Interviewer: What is the target, and where does the binder sit?

Designer: It is a bacterial histidine kinase, possibly just one domain. The site is a largely hydrophobic helix face with neighbouring loops. All structures and outcomes here are computed, so the predicted effects on binding may be mistaken.

Interviewer: The target sequence is MSRTVMIVDDSLFMRKILRGILVENGYIVAAEAGSGIEAMRNLHTYHPDIILLDIILPDSNGLDLLESIIKACPTSHVVVCSSIGQQMVMQKSLDLGAKAFIQKPFTPEKVAEVLHNLED

The starting nanobody, numbered sequentially rather than by an antibody scheme, is QVQLQESGGGLVQAGGSLRLSCAASGYTFSLSIMGWYRQAPGKEREFVAAIQSNGTPYYADSVKGRFTISRDNAKNTVYLQMNSLKPEDTAVYYCAAESRRYGSSEYWGQGTQVTVSS

This is the structural model for those sequences.
């Protein structure tokens, strides 16, 4: 069963990179968002199975956005993918309900591994 | 705050090779991703390749296996080795870079022409 993913990241290059990795691994990229506002709008429309969320965004506190997404779409699995790698931030993301944390820069193998583990 | 200068474009026959370079100057410490886009006349700008600061590359399907992106962090330079060139690769090639600062800032070069004749 192909799972749908929304990518939330304000970097054009990063969205291209993540889309490529996802498609090569059998995922469907249902939506992309470059801001928190776009992400919340797209949740209503697409109801993705997985959300890859960068918590560094131009218009919102990313941890507040994470909490909002989980409340709005509790059946979606949120994976934080961010350059912020401080232990406290990673732990707070998991405490708020994220299923995993991927630190940038990453390898395609790391992304695939994390997402595969969610499918179980 | 970051300036990008491309070089290496030119005219080449189909099947040939070119190597593009893009040197970054200014506050390059924050650059996390560098890469290339291209734009043919009458078409939208399209993604070609990108490389993360750890050297992990990614390519558009249309160039996989023919193009190789690399970066030299000591020289703040990204390279695009273009082999087995086709007339459809004819375009202006733009170097681009993105920073790690809060809210991504993107920087663009002025472009270098690549023309592939049949």
């Amino acid at each position: 069963m192909s799972r749908t993913v929304m990518i939330v990241d304000d970097s054009l290059f990063m969205r291209k990179i993540l889309r490529g990795i996802l498609v090569e691994n059998g995922y469907i990229v249902a939506a992309e968002a470059g801001s928190g506002i776009e992400a919340m709008r797209n949740l209503h429309t697409y109801h993705p199975d997985i959300i890859l969320l960068d918590i560094i965004l131009p218009d919102s506190n990313g941890l507040d956005l994470l909490e909002s997404i989980i409340k709005a779409c509790p059946t979606s699995h949120v994976v934080v993918c961010s350059s912020i790698g401080q232990q406290m931030v990673m732990q707070k993301s998991l405490d708020l309900g994220a299923k995993a944390f991927i630190q940038k820069p990453f390898t395609p193998e790391k992304v695939a591994e994390v997402l595969h583990n969610l499918e179980d | 705050q970051v300036q990008l200068q491309e070089s290496g474009g030119g005219l080449v026959q189909a099947g040939g090779s070119l190597r593009l370079s893009c040197a970054a100057s200014g506050y390059t410490f924050s650059l996390s991703i560098m890469g290339w886009y291209r734009q043919a006349p009458g078409k939208e700008r399209e993604f070609v390749a990108a490389i993360q600061s750890n050297g992990t590359p990614y390519y558009a399907d249309s160039v996989k296996g023919r193009f190789t992106i690399s970066r030299d962090n000591a020289k703040n330079t990204v390279y695009l080795q273009m082999n087995s060139l086709k007339p459809e690769d004819t375009a202006v090639y733009y170097c681009a870079a993105e920073s790690r600062r809060y809210g991504s800032s993107e920087y663009w070069g002025q472009g270098t022409q690549v023309t592939v004749s049949s």

How do they meet?

Designer: Several binder residues surround the target's Phe13, while the binder's Lys64 forms a salt bridge with target Glu24.

Interviewer: What do the binder substitutions Ala50Ile and Tyr102Met do?

Designer: Ala50, in CDR2, touches target Phe13; Tyr102, in CDR3, grazes target Ile56. The modelled interaction gets weaker. Ile50 also reaches target Lys16 and Ile17, but the binder's Phe47 and Glu98 lose contacts with Phe13, suggesting crowding. Met102 remains peripheral.

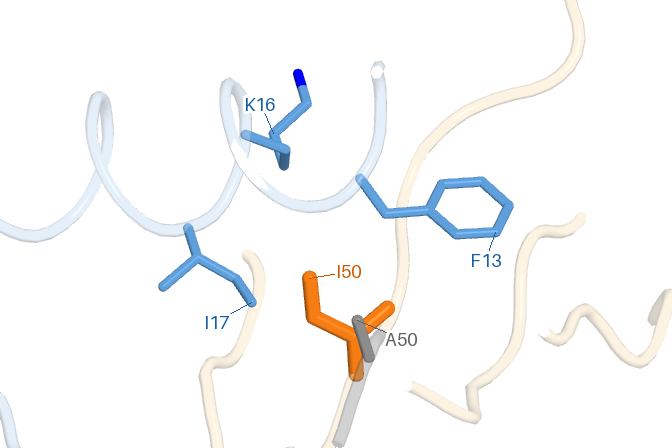
Ala50Ile near target Phe13, Lys16 and Ile17, with the old side chain gray, the new orange and the target blue. Throughout, dashed lines are the polar contacts of just the one model drawn; the discussion ignores those that don't recur across predictions.

Interviewer: And Tyr58Asn with Ala96Lys?

Designer: Tyr58, in CDR2, lies against target Lys16, Ile17 and Gly20; Ala96, in CDR3, meets target Phe13. The pair is predicted to be neutral, so the start remains the current lead. Asn58 keeps only Ile17 and Lys96 retains Phe13. New CDR2 contacts with target Phe106 may compensate.

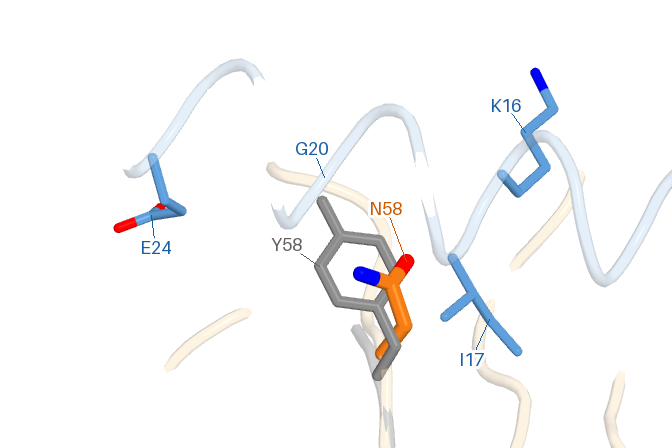
Tyr58Asn near target Lys16, Ile17, Gly20 and Glu24.

Interviewer: What about Gln52Tyr and Asn54Asp in CDR2?

Designer: Both original residues touch target Pro105, and Gln52 hydrogen-bonds to target Phe106's backbone. This variant is far superior by the score and becomes the current lead. Tyr52 rests on target Met14 and Pro105, while Asp54 only brushes Pro105. The pose shifts, and framework Tyr37 and Phe47 gain helix contacts. An aromatic ring plausibly suits this nonpolar patch, though the substitutions are not separated.

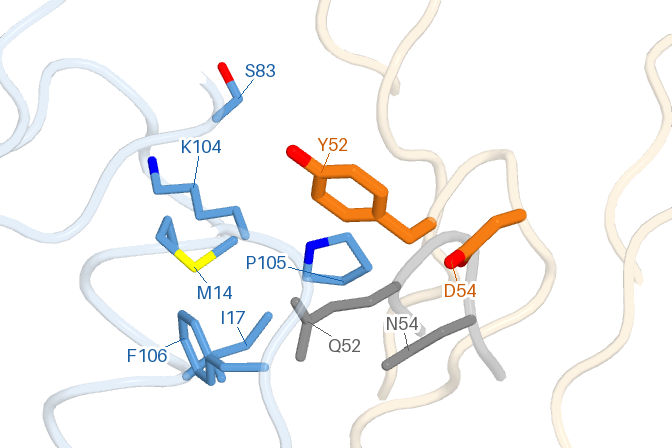
Gln52Tyr and Asn54Asp near target Met14, Lys104, Pro105 and Phe106.

Interviewer: How do Tyr58Leu and Ala97Leu fare?

Designer: Tyr58 now contacts target Ile17 and Phe106, hydrogen-bonding to the latter's backbone. Ala97, in CDR3, skims target Phe13. The prediction is strongly deleterious, with no reliable pose. Leucine cannot make that hydrogen bond, but either substitution could be responsible.

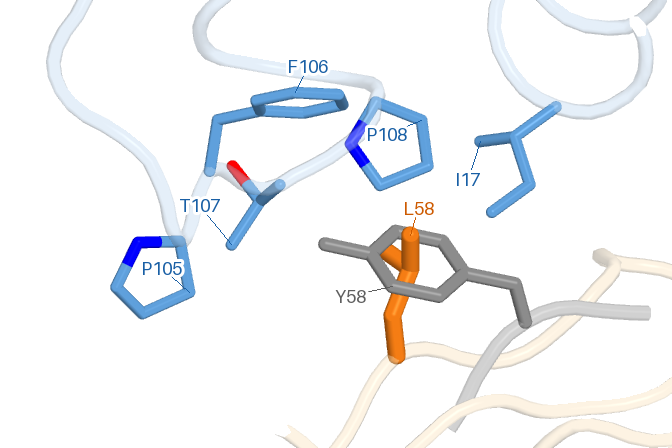
Tyr58Leu near target Ile17, Pro105 and Phe106.

Interviewer: Suppose we take Ile33Ala and Asp54Gly?

Designer: Ile33, in CDR1, leans on target Phe13, and binder Asp54 sits at the edge of target Pro105. The modelled interaction gets much weaker. Ala33 still touches Phe13, Gly54 has no lasting contact, and the salt bridge to target Glu24 disappears. Less hydrophobic cover or a looser CDR2 could contribute.

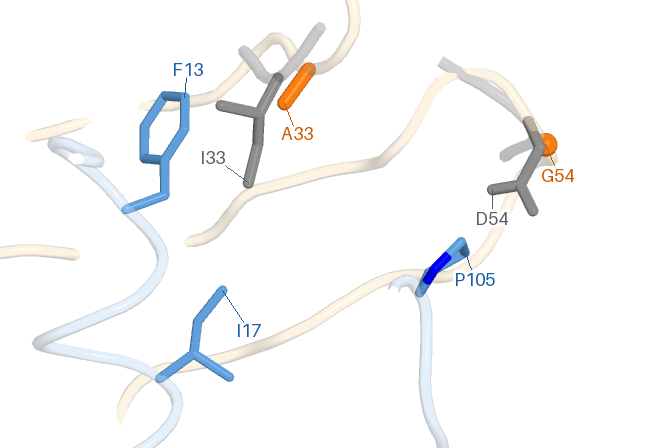
Ile33Ala and Asp54Gly near target Phe13, Ile17 and Pro105.

Interviewer: What happens with Gly35His and Ala97Leu?

Designer: Gly35, in CDR1, and Ala97 both lightly touch target Phe13. The variant is far inferior by the score. Its placement is uncertain; larger side chains may not fit here.

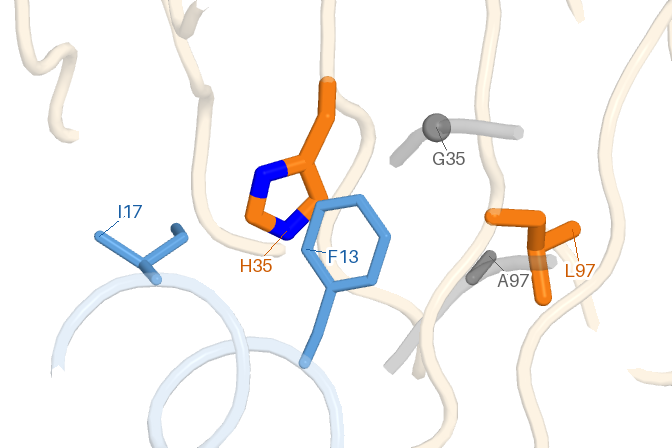
Gly35His and Ala97Leu near target Phe13 and Ile17.

Interviewer: And Ile33Tyr with Arg100Pro?

Designer: Ile33 contacts target Phe13. Arg100, in CDR3, forms salt bridges with the target's Asp10 and Asp54, despite lying near its like-charged Lys104. The pair is predicted to be highly deleterious. Tyr33 adds target Met14, but Pro100 loses the salt bridges and may distort the loop.

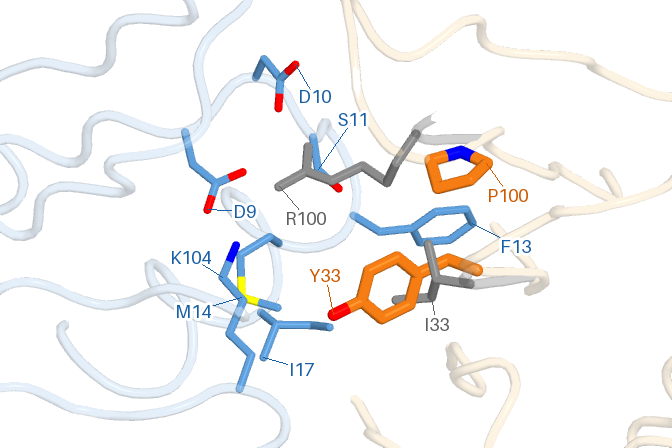
Ile33Tyr and Arg100Pro near target Asp10, Phe13, Met14 and Lys104.

Interviewer: What about Asp54Asn and Glu98Gly?

Designer: Binder Asp54 grazes target Pro105. Glu98, in CDR3, hydrogen-bonds to target Ser11 and the backbone of Leu12 and Phe13. The modelled interaction weakens sharply. Asn54 settles against Pro105, but Gly98 holds nothing steadily. Carboxylates suit the exposed backbone amides at a helix's start, so losing Glu98 is the likelier cause.

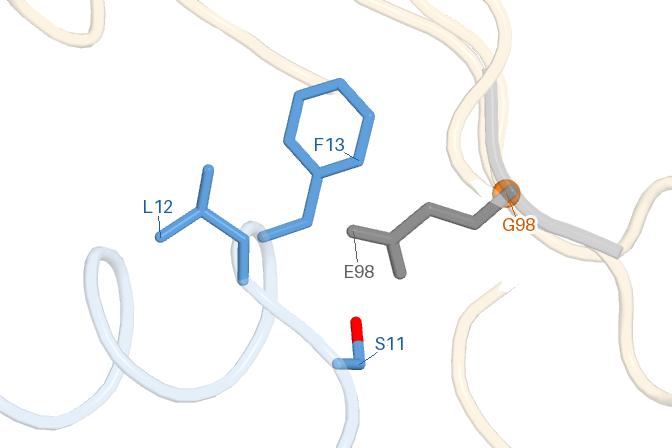
Glu98Gly near target Ser11, Leu12 and Phe13.

Interviewer: How do Thr56Val and Glu106Trp compare?

Designer: Thr56, in CDR2, rests on target Pro105; Glu106, in CDR3, brushes target Leu12. By the score, the variant is greatly inferior. Both replacements are more hydrophobic, but without a dependable pose the cause is unclear.

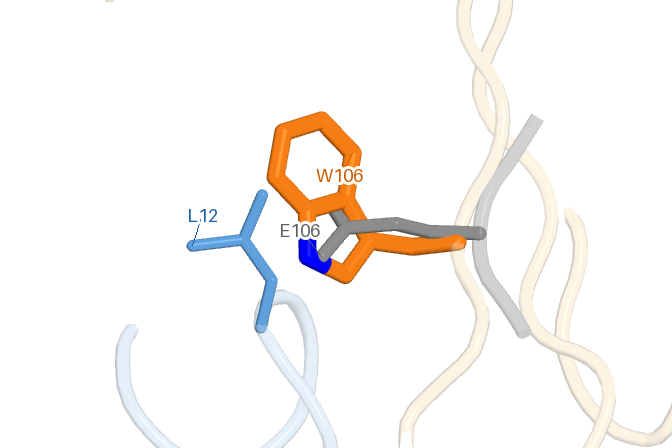
Glu106Trp near target Leu12.

Interviewer: And Thr56Asp with Tyr58Gly?

Designer: Thr56 and Tyr58 together hold the target's Pro105, Phe106 and Ile17. The modelled interaction becomes far weaker, and no convincing pose emerges. Removing a ring while putting charge beside a proline probably suits this nonpolar surface poorly.

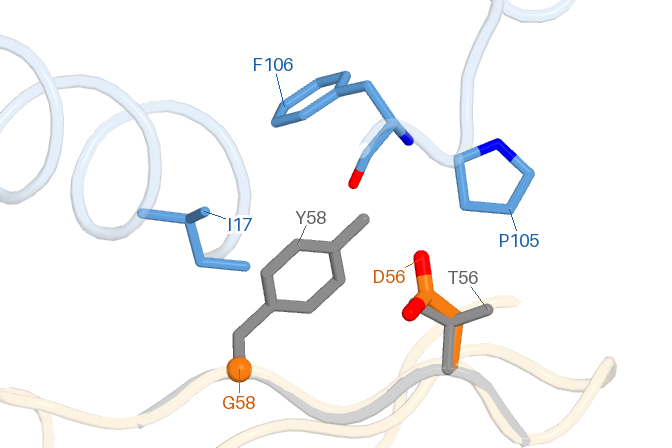
Thr56Asp and Tyr58Gly, overlaid on the earlier design's pose, near target Ile17, Pro105 and Phe106.

Interviewer: What do Tyr58Phe and Arg100Thr do?

Designer: Tyr58 bonds to target Phe106's backbone, and Arg100 pairs with the two target aspartates. The predicted effect is severely deleterious. Phe58 keeps its packing but lacks the hydrogen bond, and Thr100 loses the salt bridges. Either polar loss could matter.

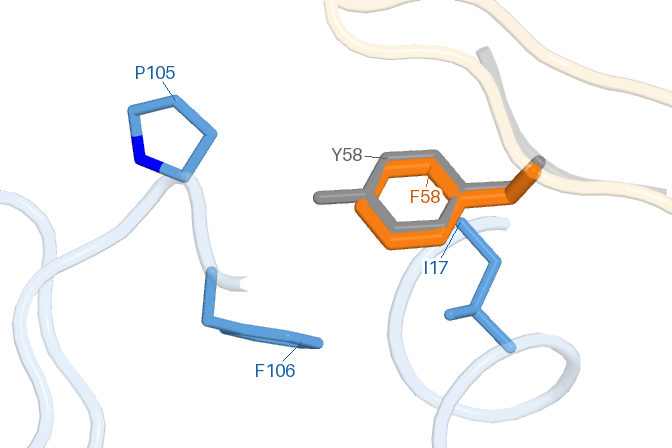
Tyr58Phe near target Ile17, Pro105 and Phe106.

Interviewer: What about Gly35Ala and Asp54Glu?

Designer: Gly35 just reaches target Phe13, as binder Asp54 does target Pro105. The variant is far inferior by the score and cannot be placed reliably. Even a methyl may crowd position 35, though Glu54 could share the blame.

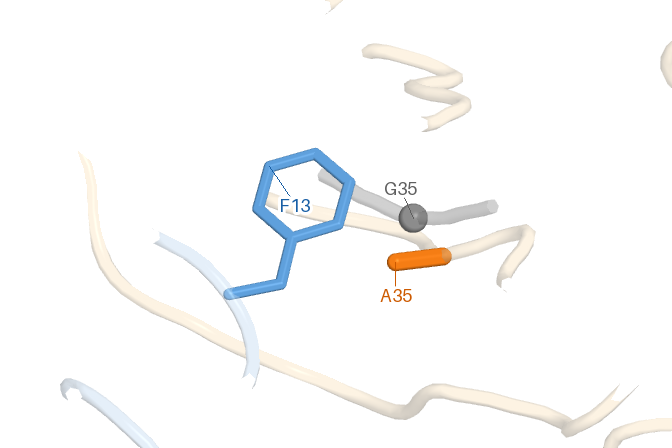
Gly35Ala near target Phe13.

Interviewer: And Gly35Pro with Glu98Asp?

Designer: Gly35 borders target Phe13, while Glu98 bonds to the start of that helix. The modelled interaction is much weaker, with no trustworthy pose. Proline may disrupt the binder's strand, and the shorter aspartate may fall short of its partners.

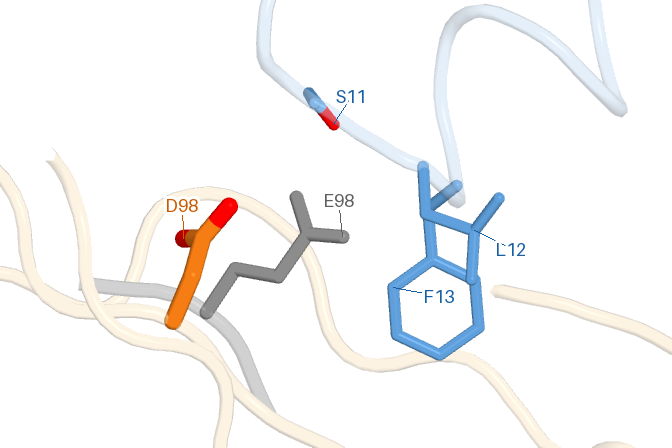
Glu98Asp, overlaid on the earlier design's pose, near target Ser11, Leu12 and Phe13.

Interviewer: How do Ile33Met and Ser104Ile fare?

Designer: Ile33 touches target Phe13; Ser104, in CDR3, hydrogen-bonds to target Asp10. The pair is predicted to be beneficial, and this becomes the current lead. Met33 spans target Phe13 and Met14, while Ile104 trades the hydrogen bond for packing against target Asp10 and Ser11. Broader packing may explain the gain, but neither substitution is isolated.

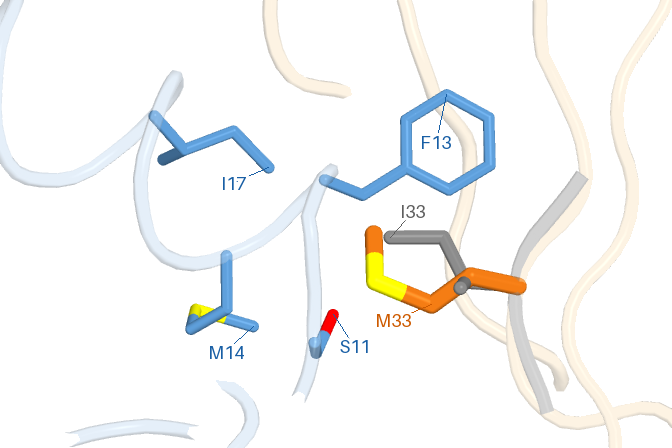
Ile33Met near target Ser11, Phe13, Met14 and Ile17.

Interviewer: What about Asp54Asn with Tyr102Arg?

Designer: Binder Asp54 skims target Pro105, and Tyr102 has no stable contact. The modelled interaction is essentially unchanged, so the current lead stays. The replacements are equally peripheral, suggesting that binder position 54 needs no charge.

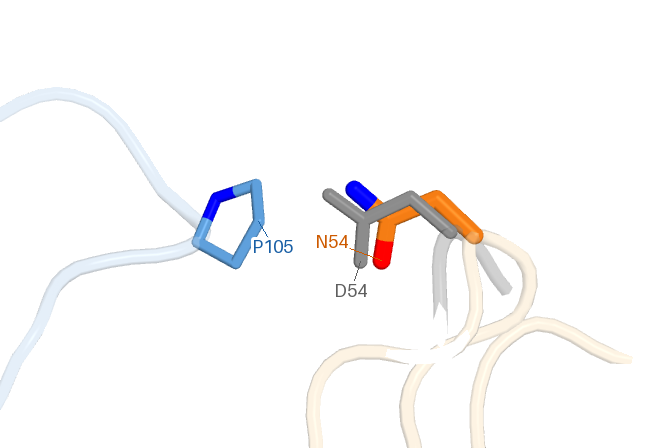
Asp54Asn near target Pro105.

Interviewer: And Tyr52Trp with Tyr102Arg?

Designer: In the current lead, Tyr52 rests on target Pro105 and Tyr102 remains free. The prediction is neutral, and neither substitution is kept. Trp52 adds target Met14 and Lys104, and Arg102 grazes target Ile56 and Leu57. The extra contacts bring no evident advantage.

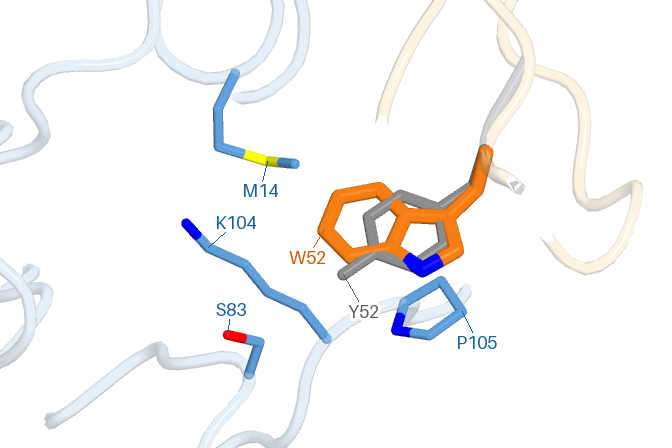
Tyr52Trp near target Met14, Ser83, Lys104 and Pro105.

Interviewer: What about Tyr52Trp with Ser105Thr?

Designer: Tyr52 covers target Pro105; Ser105, in CDR3, has no consistent partner. The variant is about level by the score and is not adopted. Trp52 again reaches further and Thr105 stays unengaged, so either ring seems to serve at 52.

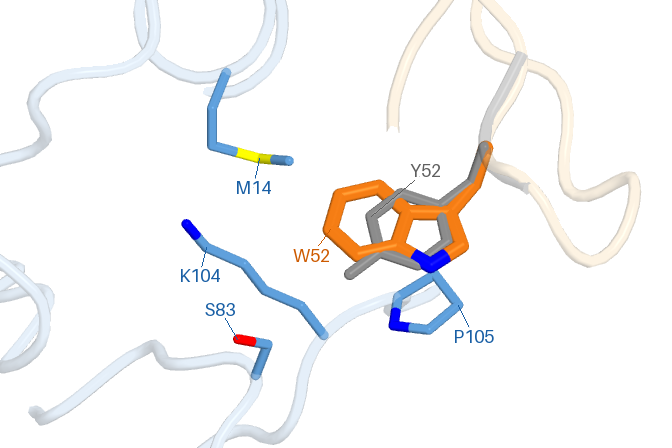
Tyr52Trp beside target Met14, Ser83, Lys104 and Pro105.

Interviewer: Which design comes out best?

Designer: The one carrying Ile33Met, Gln52Tyr, Asn54Asp and Ser104Ile. It is far superior to the start by the score, with a confidently predicted interface. Its sequence is QVQLQESGGGLVQAGGSLRLSCAASGYTFSLSMMGWYRQAPGKEREFVAAIYSDGTPYYADSVKGRFTISRDNAKNTVYLQMNSLKPEDTAVYYCAAESRRYGISEYWGQGTQVTVSS

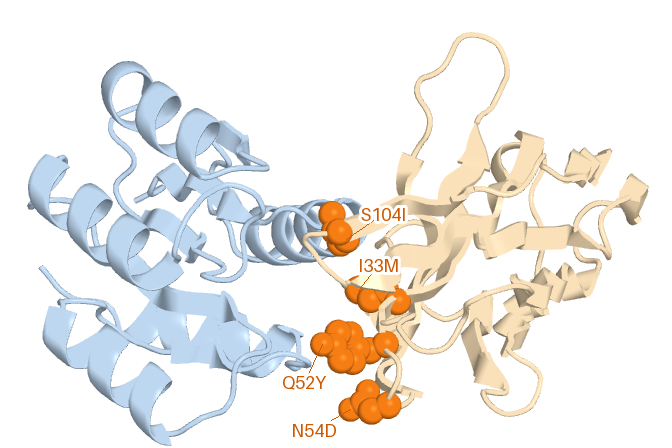
The final complex, with the target pale blue, the binder pale orange and side chains differing from the start as orange spheres.

Interviewer: So what does this target want from a binder?

Designer: The predictions favor hydrophobic cover around its Phe13, from binder Met33, Tyr37 and Phe47, with small residues at 35, 50 and 97. They favor an aromatic at 52 and Thr56 against target Pro105 and, in this pose, Tyr58 bonding to target Phe106's backbone. On the polar side, keep Glu98 at the helix start, Arg100 against target Asp10 and Lys64 against target Glu24. Binder position 104 accepts a hydrophobic side chain, while 102 and 105 appear tolerant. Since the substitutions come in pairs, individual preferences are inferences, but the predictions argue against crowding Phe13 or removing those polar anchors.